The target is a bacterial DapH/DapD/GlmU-related protein, or possibly one domain of it, and the binder is an 83-residue miniprotein.

Target sequence: FIQQSPPVYIDFGRQVQVGKNVFINHNCTMMSAGGIVIEDDVQIGPQVTLTTTNHDFDDRFTLLCKPIHIKRNVWIGARALILPGVTVGENAVIAGGAVVTKDVEPNVVVGGSPARVLKRLD

Starting binder sequence: SPSIRVHIDLSDPDDPTATVTDTNENGNKRIVTFRIRENGDDWDLLVIDEEVEDPGEFDQDLEYIYDYQELVREQLYYLRYNQ

Modelled complex:
């Protein structure tokens, strides 16, 4: 089941798959045209943005969408931004305000803009 | 890597088209081409071609066409309001 604290905006609801025991806090935005998968036990803080869509600034006639995959037991801190094509590994923690531009390996804490590993969890 | 690419081709003003290339996790593609016709403030998007690699790996119902059309409209609106 999914718990969410409204408002939550999803532009392509059919493109979002959510596992069990997922919590999504206030004012999250999902630009989901490229597909978003959120696995079990994920917690998403308020004002998080997941975006799967880029307009190609070198070619204004092209839209490119790439999926986001949030693995199980991930915690995403408030106001984090996850960019198109990113996979966030199991048990990872995304610190508040992070801008995640690349895949996040399992069992780490990442933060900053662009996000980098701050700490390894077991 | 999976992706969806939308390309709007206005190079021939008598034949405006949009091509959606949907690439799945196995690298197989479904490519749908739409003819673009203006209809008031909106567009009619008519399928004029479809090529599918390994069709069993793609959803078989028609709902994907509506999703592709919505993506094409998103890009057409972007072009309209960024000129």

The site includes the target's stretch from Phe61 to Cys65, along with His55 and loop residues such as Phe12, Arg14, Gln15, Ala33 and Arg60. In the starting design, the binder's first strand pairs with that stretch through backbone hydrogen bonds from Ile4, Val6 and Ile8, while its helix lies across the rest of the site. All structures and binding changes here are computed by a predictive model, and none is measured.

## Mutant 1: E74Y

E74Y leaves computed binding essentially unchanged. The binder's Glu74, in the helix, only grazes the target's Phe12 and Thr53, whereas tyrosine packs against Phe12 and Leu63. Nearby, the binder's Gln75 trades packing on the target's Phe61 for a hydrogen bond to its backbone. An aromatic ring seems suited to these nonpolar neighbors, but it brings no clear benefit here and is not kept.

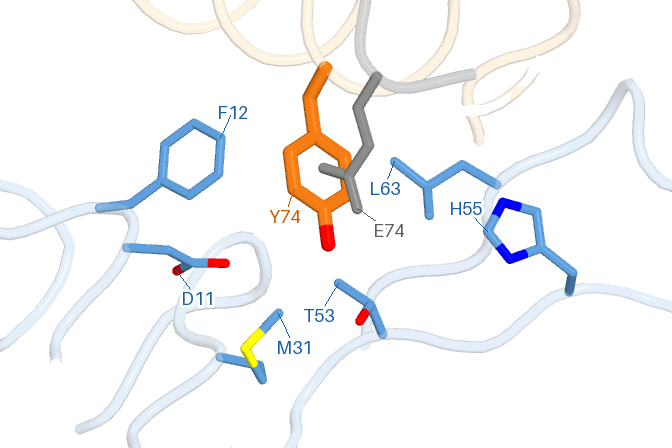
E74Y beside the target's Phe12, Thr53 and Leu63, with the old side chain in gray, the new one in orange and target residues in blue. Dashes in these pictures mark polar contacts in a single prediction; a bond that most other predictions lack is treated as absent in the text.

## Mutant 2: D67Y and E70R

With the helix substitutions D67Y and E70R, computed binding goes up. The binder's Asp67 forms a salt bridge with the target's Arg14 and a hydrogen bond to Gln15. Tyrosine gives these up to pack on Phe12, Gln15 and Ala33 and hydrogen-bond to the Ala33 backbone. Arg70, like the glutamate it replaces, rests on the target's Phe12, but it also hydrogen-bonds to the Asp11 backbone. Either substitution could be responsible, and both enter the parent sequence.

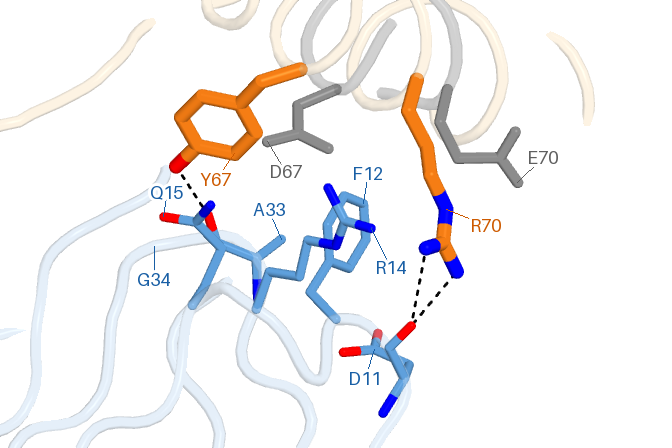
D67Y and E70R with the target's Asp11, Phe12, Arg14, Gln15 and Ala33.

## Mutant 3: Y67H

Y67H is disfavored by the calculation. Histidine keeps tyrosine's packing on the target's Phe12, Gln15 and Ala33, and the backbone hydrogen bond too, so the contacts do not explain the difference. Perhaps the smaller, more polar ring covers this surface less well. Tyr67 stays.

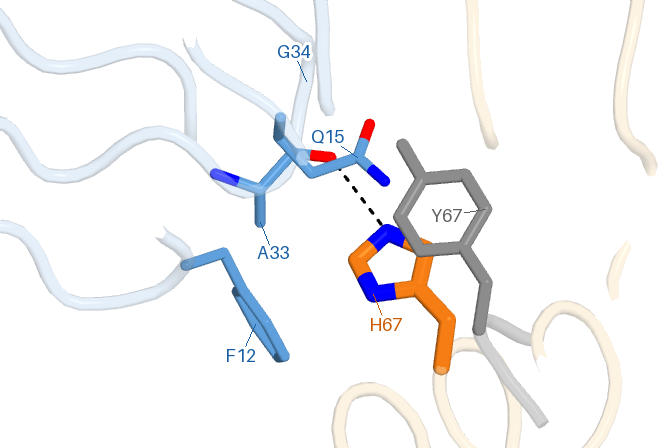
Y67H near the target's Phe12, Gln15 and Ala33.

## Mutant 4: P2S and L79A

Together, P2S and L79A bring a large predicted loss. Pro2, in the binder's opening loop, packs on the target's Pro67, which serine hardly reaches. In the helix, Leu79 lies against the target's Arg60 and Phe61, and alanine retains only Phe61. The binder's Ile8 also loses its packing on Phe61. Reduced nonpolar contact plausibly outweighs the gains elsewhere, including a salt bridge from the binder's Arg5 to the target's Asp56. Neither substitution is kept.

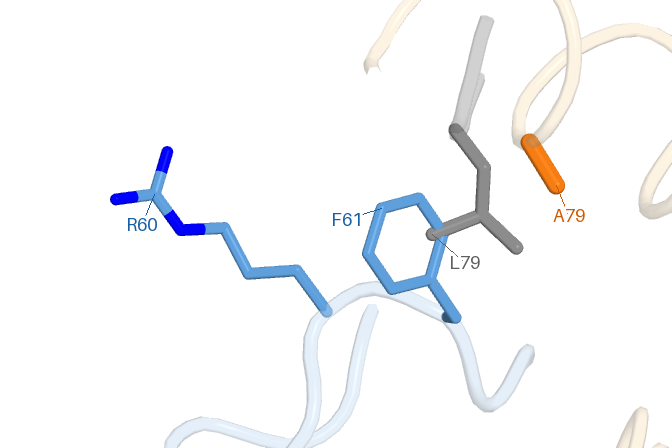
L79A next to the target's Arg60 and Phe61.

## Mutant 5: Y78I and L79M

Computed binding drops sharply with Y78I and L79M. In the parent sequence, Tyr78 packs on the target's His55 and Leu79 on Arg60 and Phe61. The mutant cannot be placed reliably on the target, so there are no new contacts to compare. Both replacements are hydrophobic, which suggests that shape matters on this part of the helix, although only one of them may be at fault. Both are dropped.

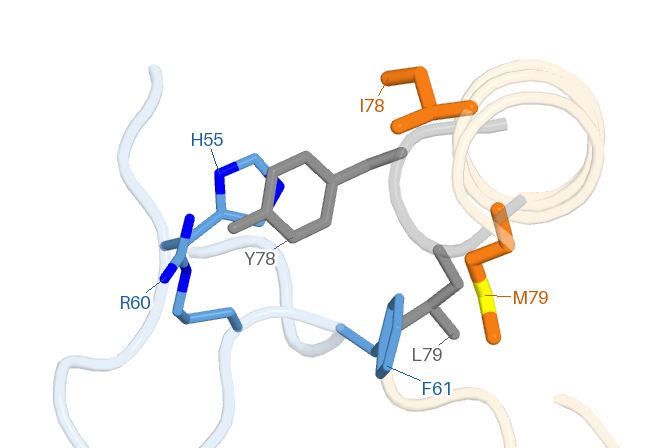
Y78I and L79M with the target's His55, Arg60 and Phe61.

## Mutant 6: Q75D and Q83G

The predicted effect of Q75D with Q83G is strongly negative. The binder's Gln75 hydrogen-bonds to the target's His55 and the Arg60 backbone, and packs on Phe61 and Leu63. The shorter aspartate keeps only the His55 bond, and the binder's Leu79 loses contact with Arg60. The terminal Gln83 merely brushes Arg60, and glycine has no stable contact. Position 75 is thus the likelier cause, though the pair cannot prove it. The parent sequence is retained.

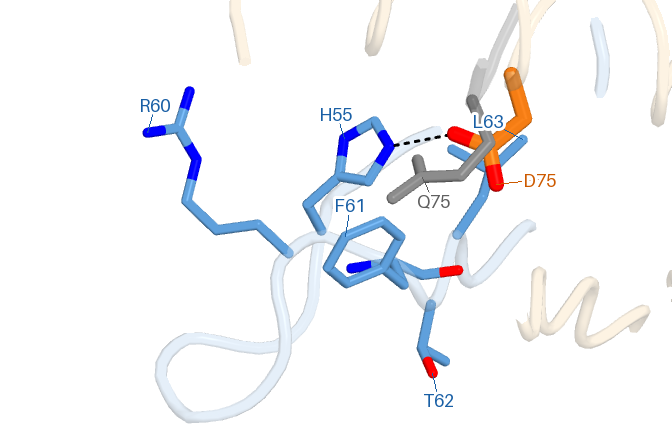
Q75D among the target's His55, Arg60, Phe61 and Leu63.

## Mutant 7: I4R and R5P

I4R and R5P, both in the binder's first strand, are heavily disfavored by the calculation. Ile4 pairs backbone to backbone with the target's Cys65, and Arg5 packs on Thr62 and Leu64. The mutant yields no trustworthy bound structure. Proline lacks an amide hydrogen and fits strands poorly, while arginine replaces a branched, strand-favoring residue, so disrupted pairing is a reasonable inference. Neither goes forward.

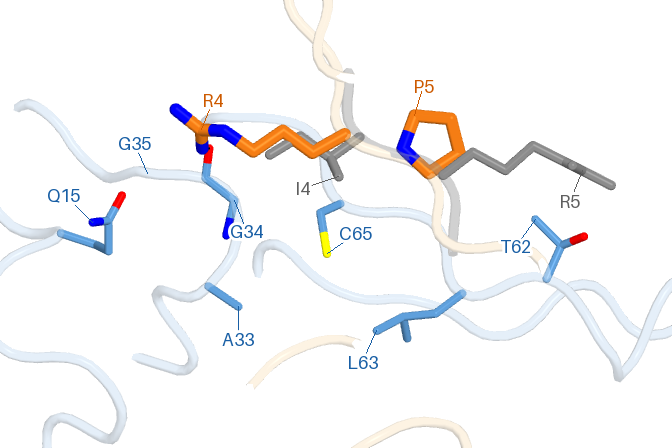
I4R and R5P alongside the target's Thr62, Leu63 and Cys65.

## Mutant 8: E74Y

E74Y, now made alongside Tyr67 and Arg70, gives a predicted gain. Glutamate again makes only glancing contact with the target's Phe12, and tyrosine again packs on Phe12 and Leu63, while the binder's Gln75 loses its packing on Phe61. The ring's partners match those in mutant 1, so they do not account for the different outcome. The neighboring helix substitutions may let it sit better. Tyr74 joins the parent sequence.

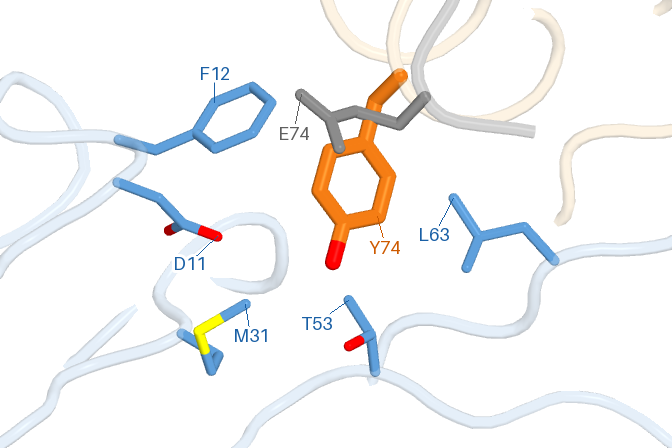
E74Y with the target's Phe12, Met31 and Leu63.

## Mutant 9: Y67A

Y67A sends computed binding far down. In the current parent sequence, Tyr67 packs on the target's Gln15 and hydrogen-bonds to the Ala33 backbone, whereas alanine makes no lasting contact. The binder's Arg70 also loses its bond to the target's Asp11, and Tyr78 its packing on Arg60. Tyrosine may therefore help seat the helix as a whole, and it is retained.

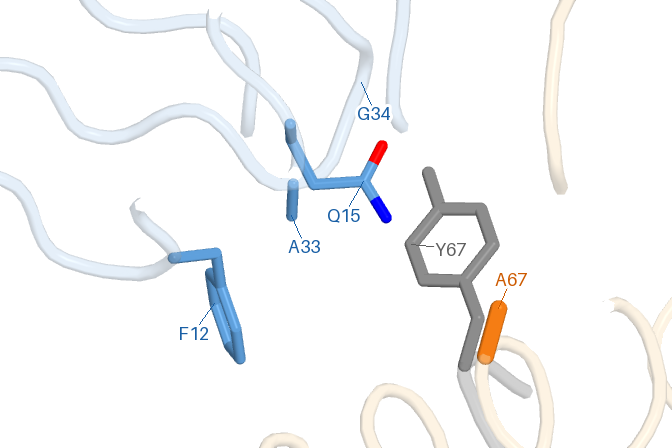
Y67A facing the target's Phe12, Gln15 and Ala33.

## Mutant 10: Y67D and N82F

Combining Y67D with N82F produces a predicted loss. Aspartate restores the salt bridge to the target's Arg14 but gives up the Gln15 and Ala33 contacts, and the binder's Tyr74 comes off Phe12. Asn82, in the binder's final loop, scarcely meets the target's Arg60, and phenylalanine finds no consistent partner there. The contacts point toward position 67 without isolating it. Both substitutions are discarded.

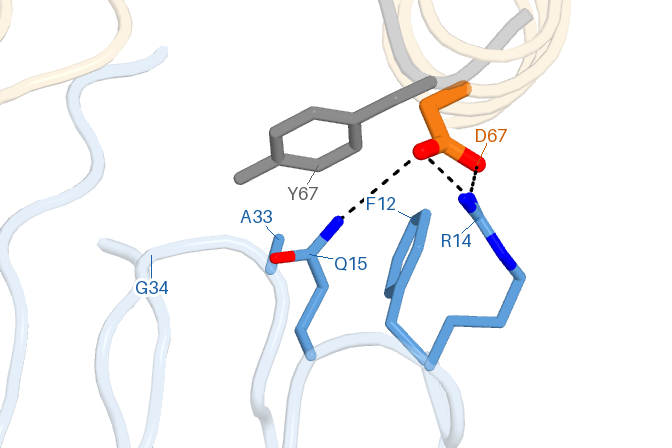
Y67D with the target's Phe12, Arg14, Gln15 and Ala33.

## Mutant 11: Y67V and Q75W

For Y67V with Q75W, the predicted effect is very negative. Valine loses tyrosine's hold on the target's Gln15 and Ala33. Tryptophan packs broadly on the target's His55, Phe61, Thr62 and Leu63 and hydrogen-bonds to the Phe61 backbone, but lacks glutamine's bonds to His55 and Arg60. The binder's Tyr78 and Leu79 also leave Arg60. Since a small residue at 67 is already costly alone, tryptophan's share is uncertain. Neither is adopted.

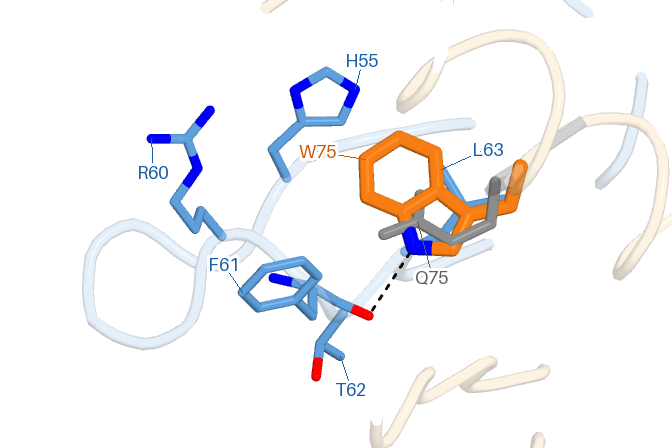
Q75W among the target's His55, Arg60, Phe61, Thr62 and Leu63.

## Mutant 12: Y67F and Y74F

Computed binding goes down when Y67F and Y74F remove the hydroxyl from each tyrosine. The binder's Phe67 packs on the target's Phe12 and Gln15 but has no hydrogen bond to Ala33. Its Phe74 keeps the target's Leu63 and loses Phe12. The binder's Leu71 and Leu79 also lose the target's Ala33 and Arg60, respectively. At least one hydroxyl appears useful, perhaps for positioning its ring, and both tyrosines stay.

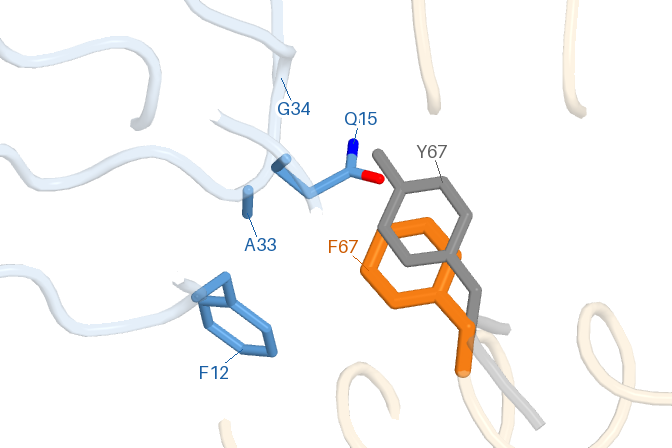
Y67F near the target's Phe12, Gln15 and Ala33.

## Mutant 13: Q75K

Q75K is favored by the calculation. Lysine preserves glutamine's hydrogen bonds to the target's His55 and the Arg60 backbone, and extends the packing from Leu63 to Phe61 and Thr62. The binder's Arg5 gains a hydrogen bond to Thr62, while Tyr78 loses contact with Arg60. A long, flexible chain with a donor at its tip seems to satisfy both the nonpolar and the polar partners, which neither aspartate nor tryptophan does as fully. Lys75 enters the parent sequence.

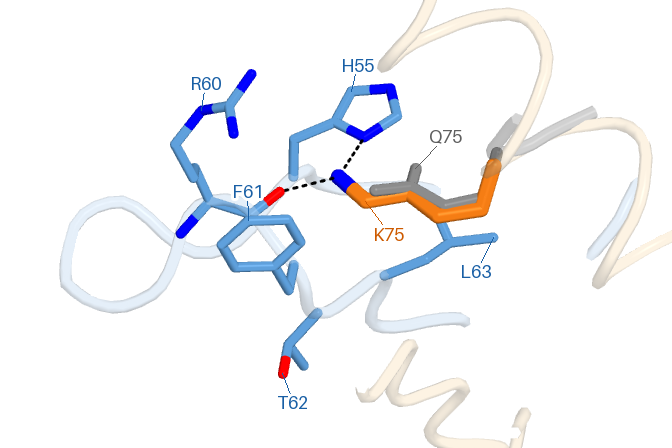
Q75K with the target's His55, Arg60, Phe61, Thr62 and Leu63.

## Mutant 14: Y67D

On its own, Y67D lowers computed binding. The salt bridge to the target's Arg14 again replaces the Gln15 packing and the Ala33 hydrogen bond. The binder's Tyr74 shifts from the target's Phe12 to Met31, and Lys75 adds packing on His55. This isolates the preference for tyrosine over the starting aspartate, possibly because a surface salt bridge competes with water and gains little. The parent sequence keeps Tyr67.

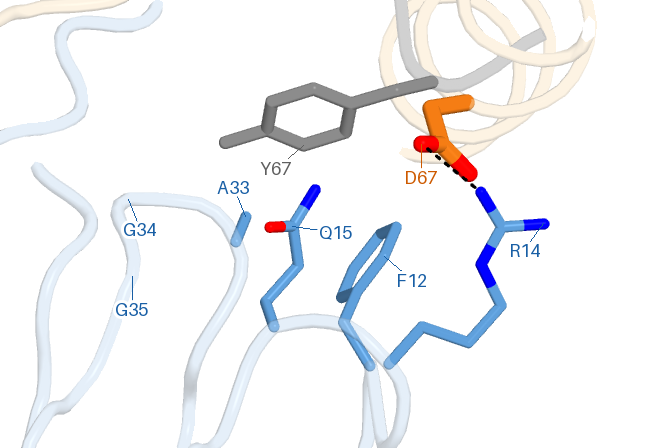
Y67D beside the target's Phe12, Arg14, Gln15 and Ala33.

## Mutant 15: L10A

L10A makes no appreciable difference to computed binding. Leu10, in the loop after the binder's first strand, has only marginal contact with the target's Phe61 in this parent sequence, and alanine has none that persists. There is apparently little to lose here. The substitution is not carried forward.

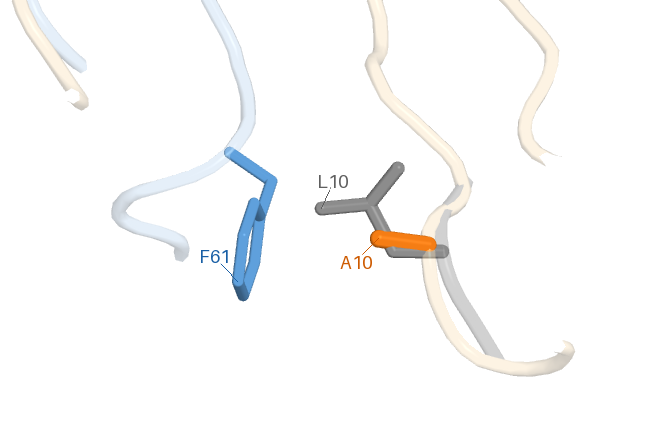
L10A near the target's Phe61.

## Mutant 16: R70F

The predicted effect of R70F is negative. Phenylalanine packs on the target's Phe12 and Ala33 but cannot make arginine's hydrogen bond to the Asp11 backbone. The binder's Leu71 and Tyr74 leave Phe12 and pick up other contacts, and its Glu63 loses a salt bridge to the target's Arg14. Arginine probably suits this spot because it can lie along the ring while donating a hydrogen bond. Arg70 remains.

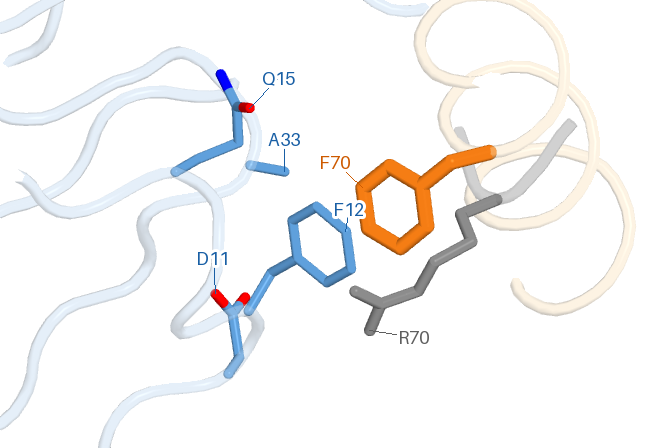
R70F with the target's Asp11, Phe12 and Ala33.

## Mutant 17: P2A and Y67R

A large predicted loss follows P2A with Y67R. Alanine only skims the target's Lys66 and Pro67, giving up proline's packing on the latter. The binder's Arg67 still packs on the target's Gln15 but lacks the Ala33 hydrogen bond, and Arg70 loses its bond to Asp11. Length alone does not seem to replace tyrosine, though the proline change may contribute. Neither substitution is kept.

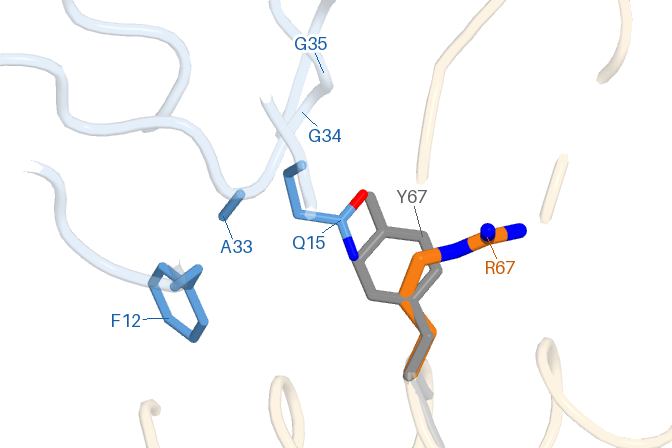
Y67R facing the target's Phe12, Gln15 and Ala33.

## The resulting design

The best design is mutant 13, which carries D67Y, E70R, E74Y and Q75K. Its predicted binding is far better than that of the starting design, and its interface is modelled with confidence.

Final binder sequence: SPSIRVHIDLSDPDDPTATVTDTNENGNKRIVTFRIRENGDDWDLLVIDEEVEDPGEFDQDLEYIYYYQRLVRYKLYYLRYNQ

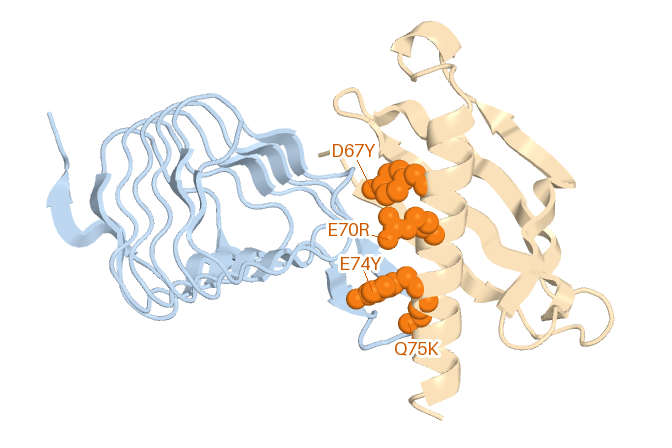
The final complex, with the target in pale blue, the binder in pale orange and the side chains that differ from the start as orange spheres.

## What this target wants

The predictions favor a binder strand whose positions 4, 6 and 8 pair with the target's Cys65, Leu63 and Phe61, beside a helix whose side chains combine packing with hydrogen bonds to the target's backbone. Binder position 67 prefers tyrosine, against the target's Gln15 and Ala33. Position 70 does better with arginine than phenylalanine, reaching the target's Asp11 and Phe12. Tyrosine at 74 covers the target's Phe12 and Leu63, with a benefit seen only once Tyr67 and Arg70 are present. Lysine at 75 links the target's His55 and Arg60 while lying on Phe61, Thr62 and Leu63.

The binder's Pro2, Tyr78 and Leu79 are worth preserving for their packing, although the evidence comes only from paired substitutions. Its Leu10 tolerates alanine. The calculations argue against small or acidic residues at 67 and against histidine there. Less certainly, they also argue against aspartate or tryptophan at 75 and proline in the pairing strand.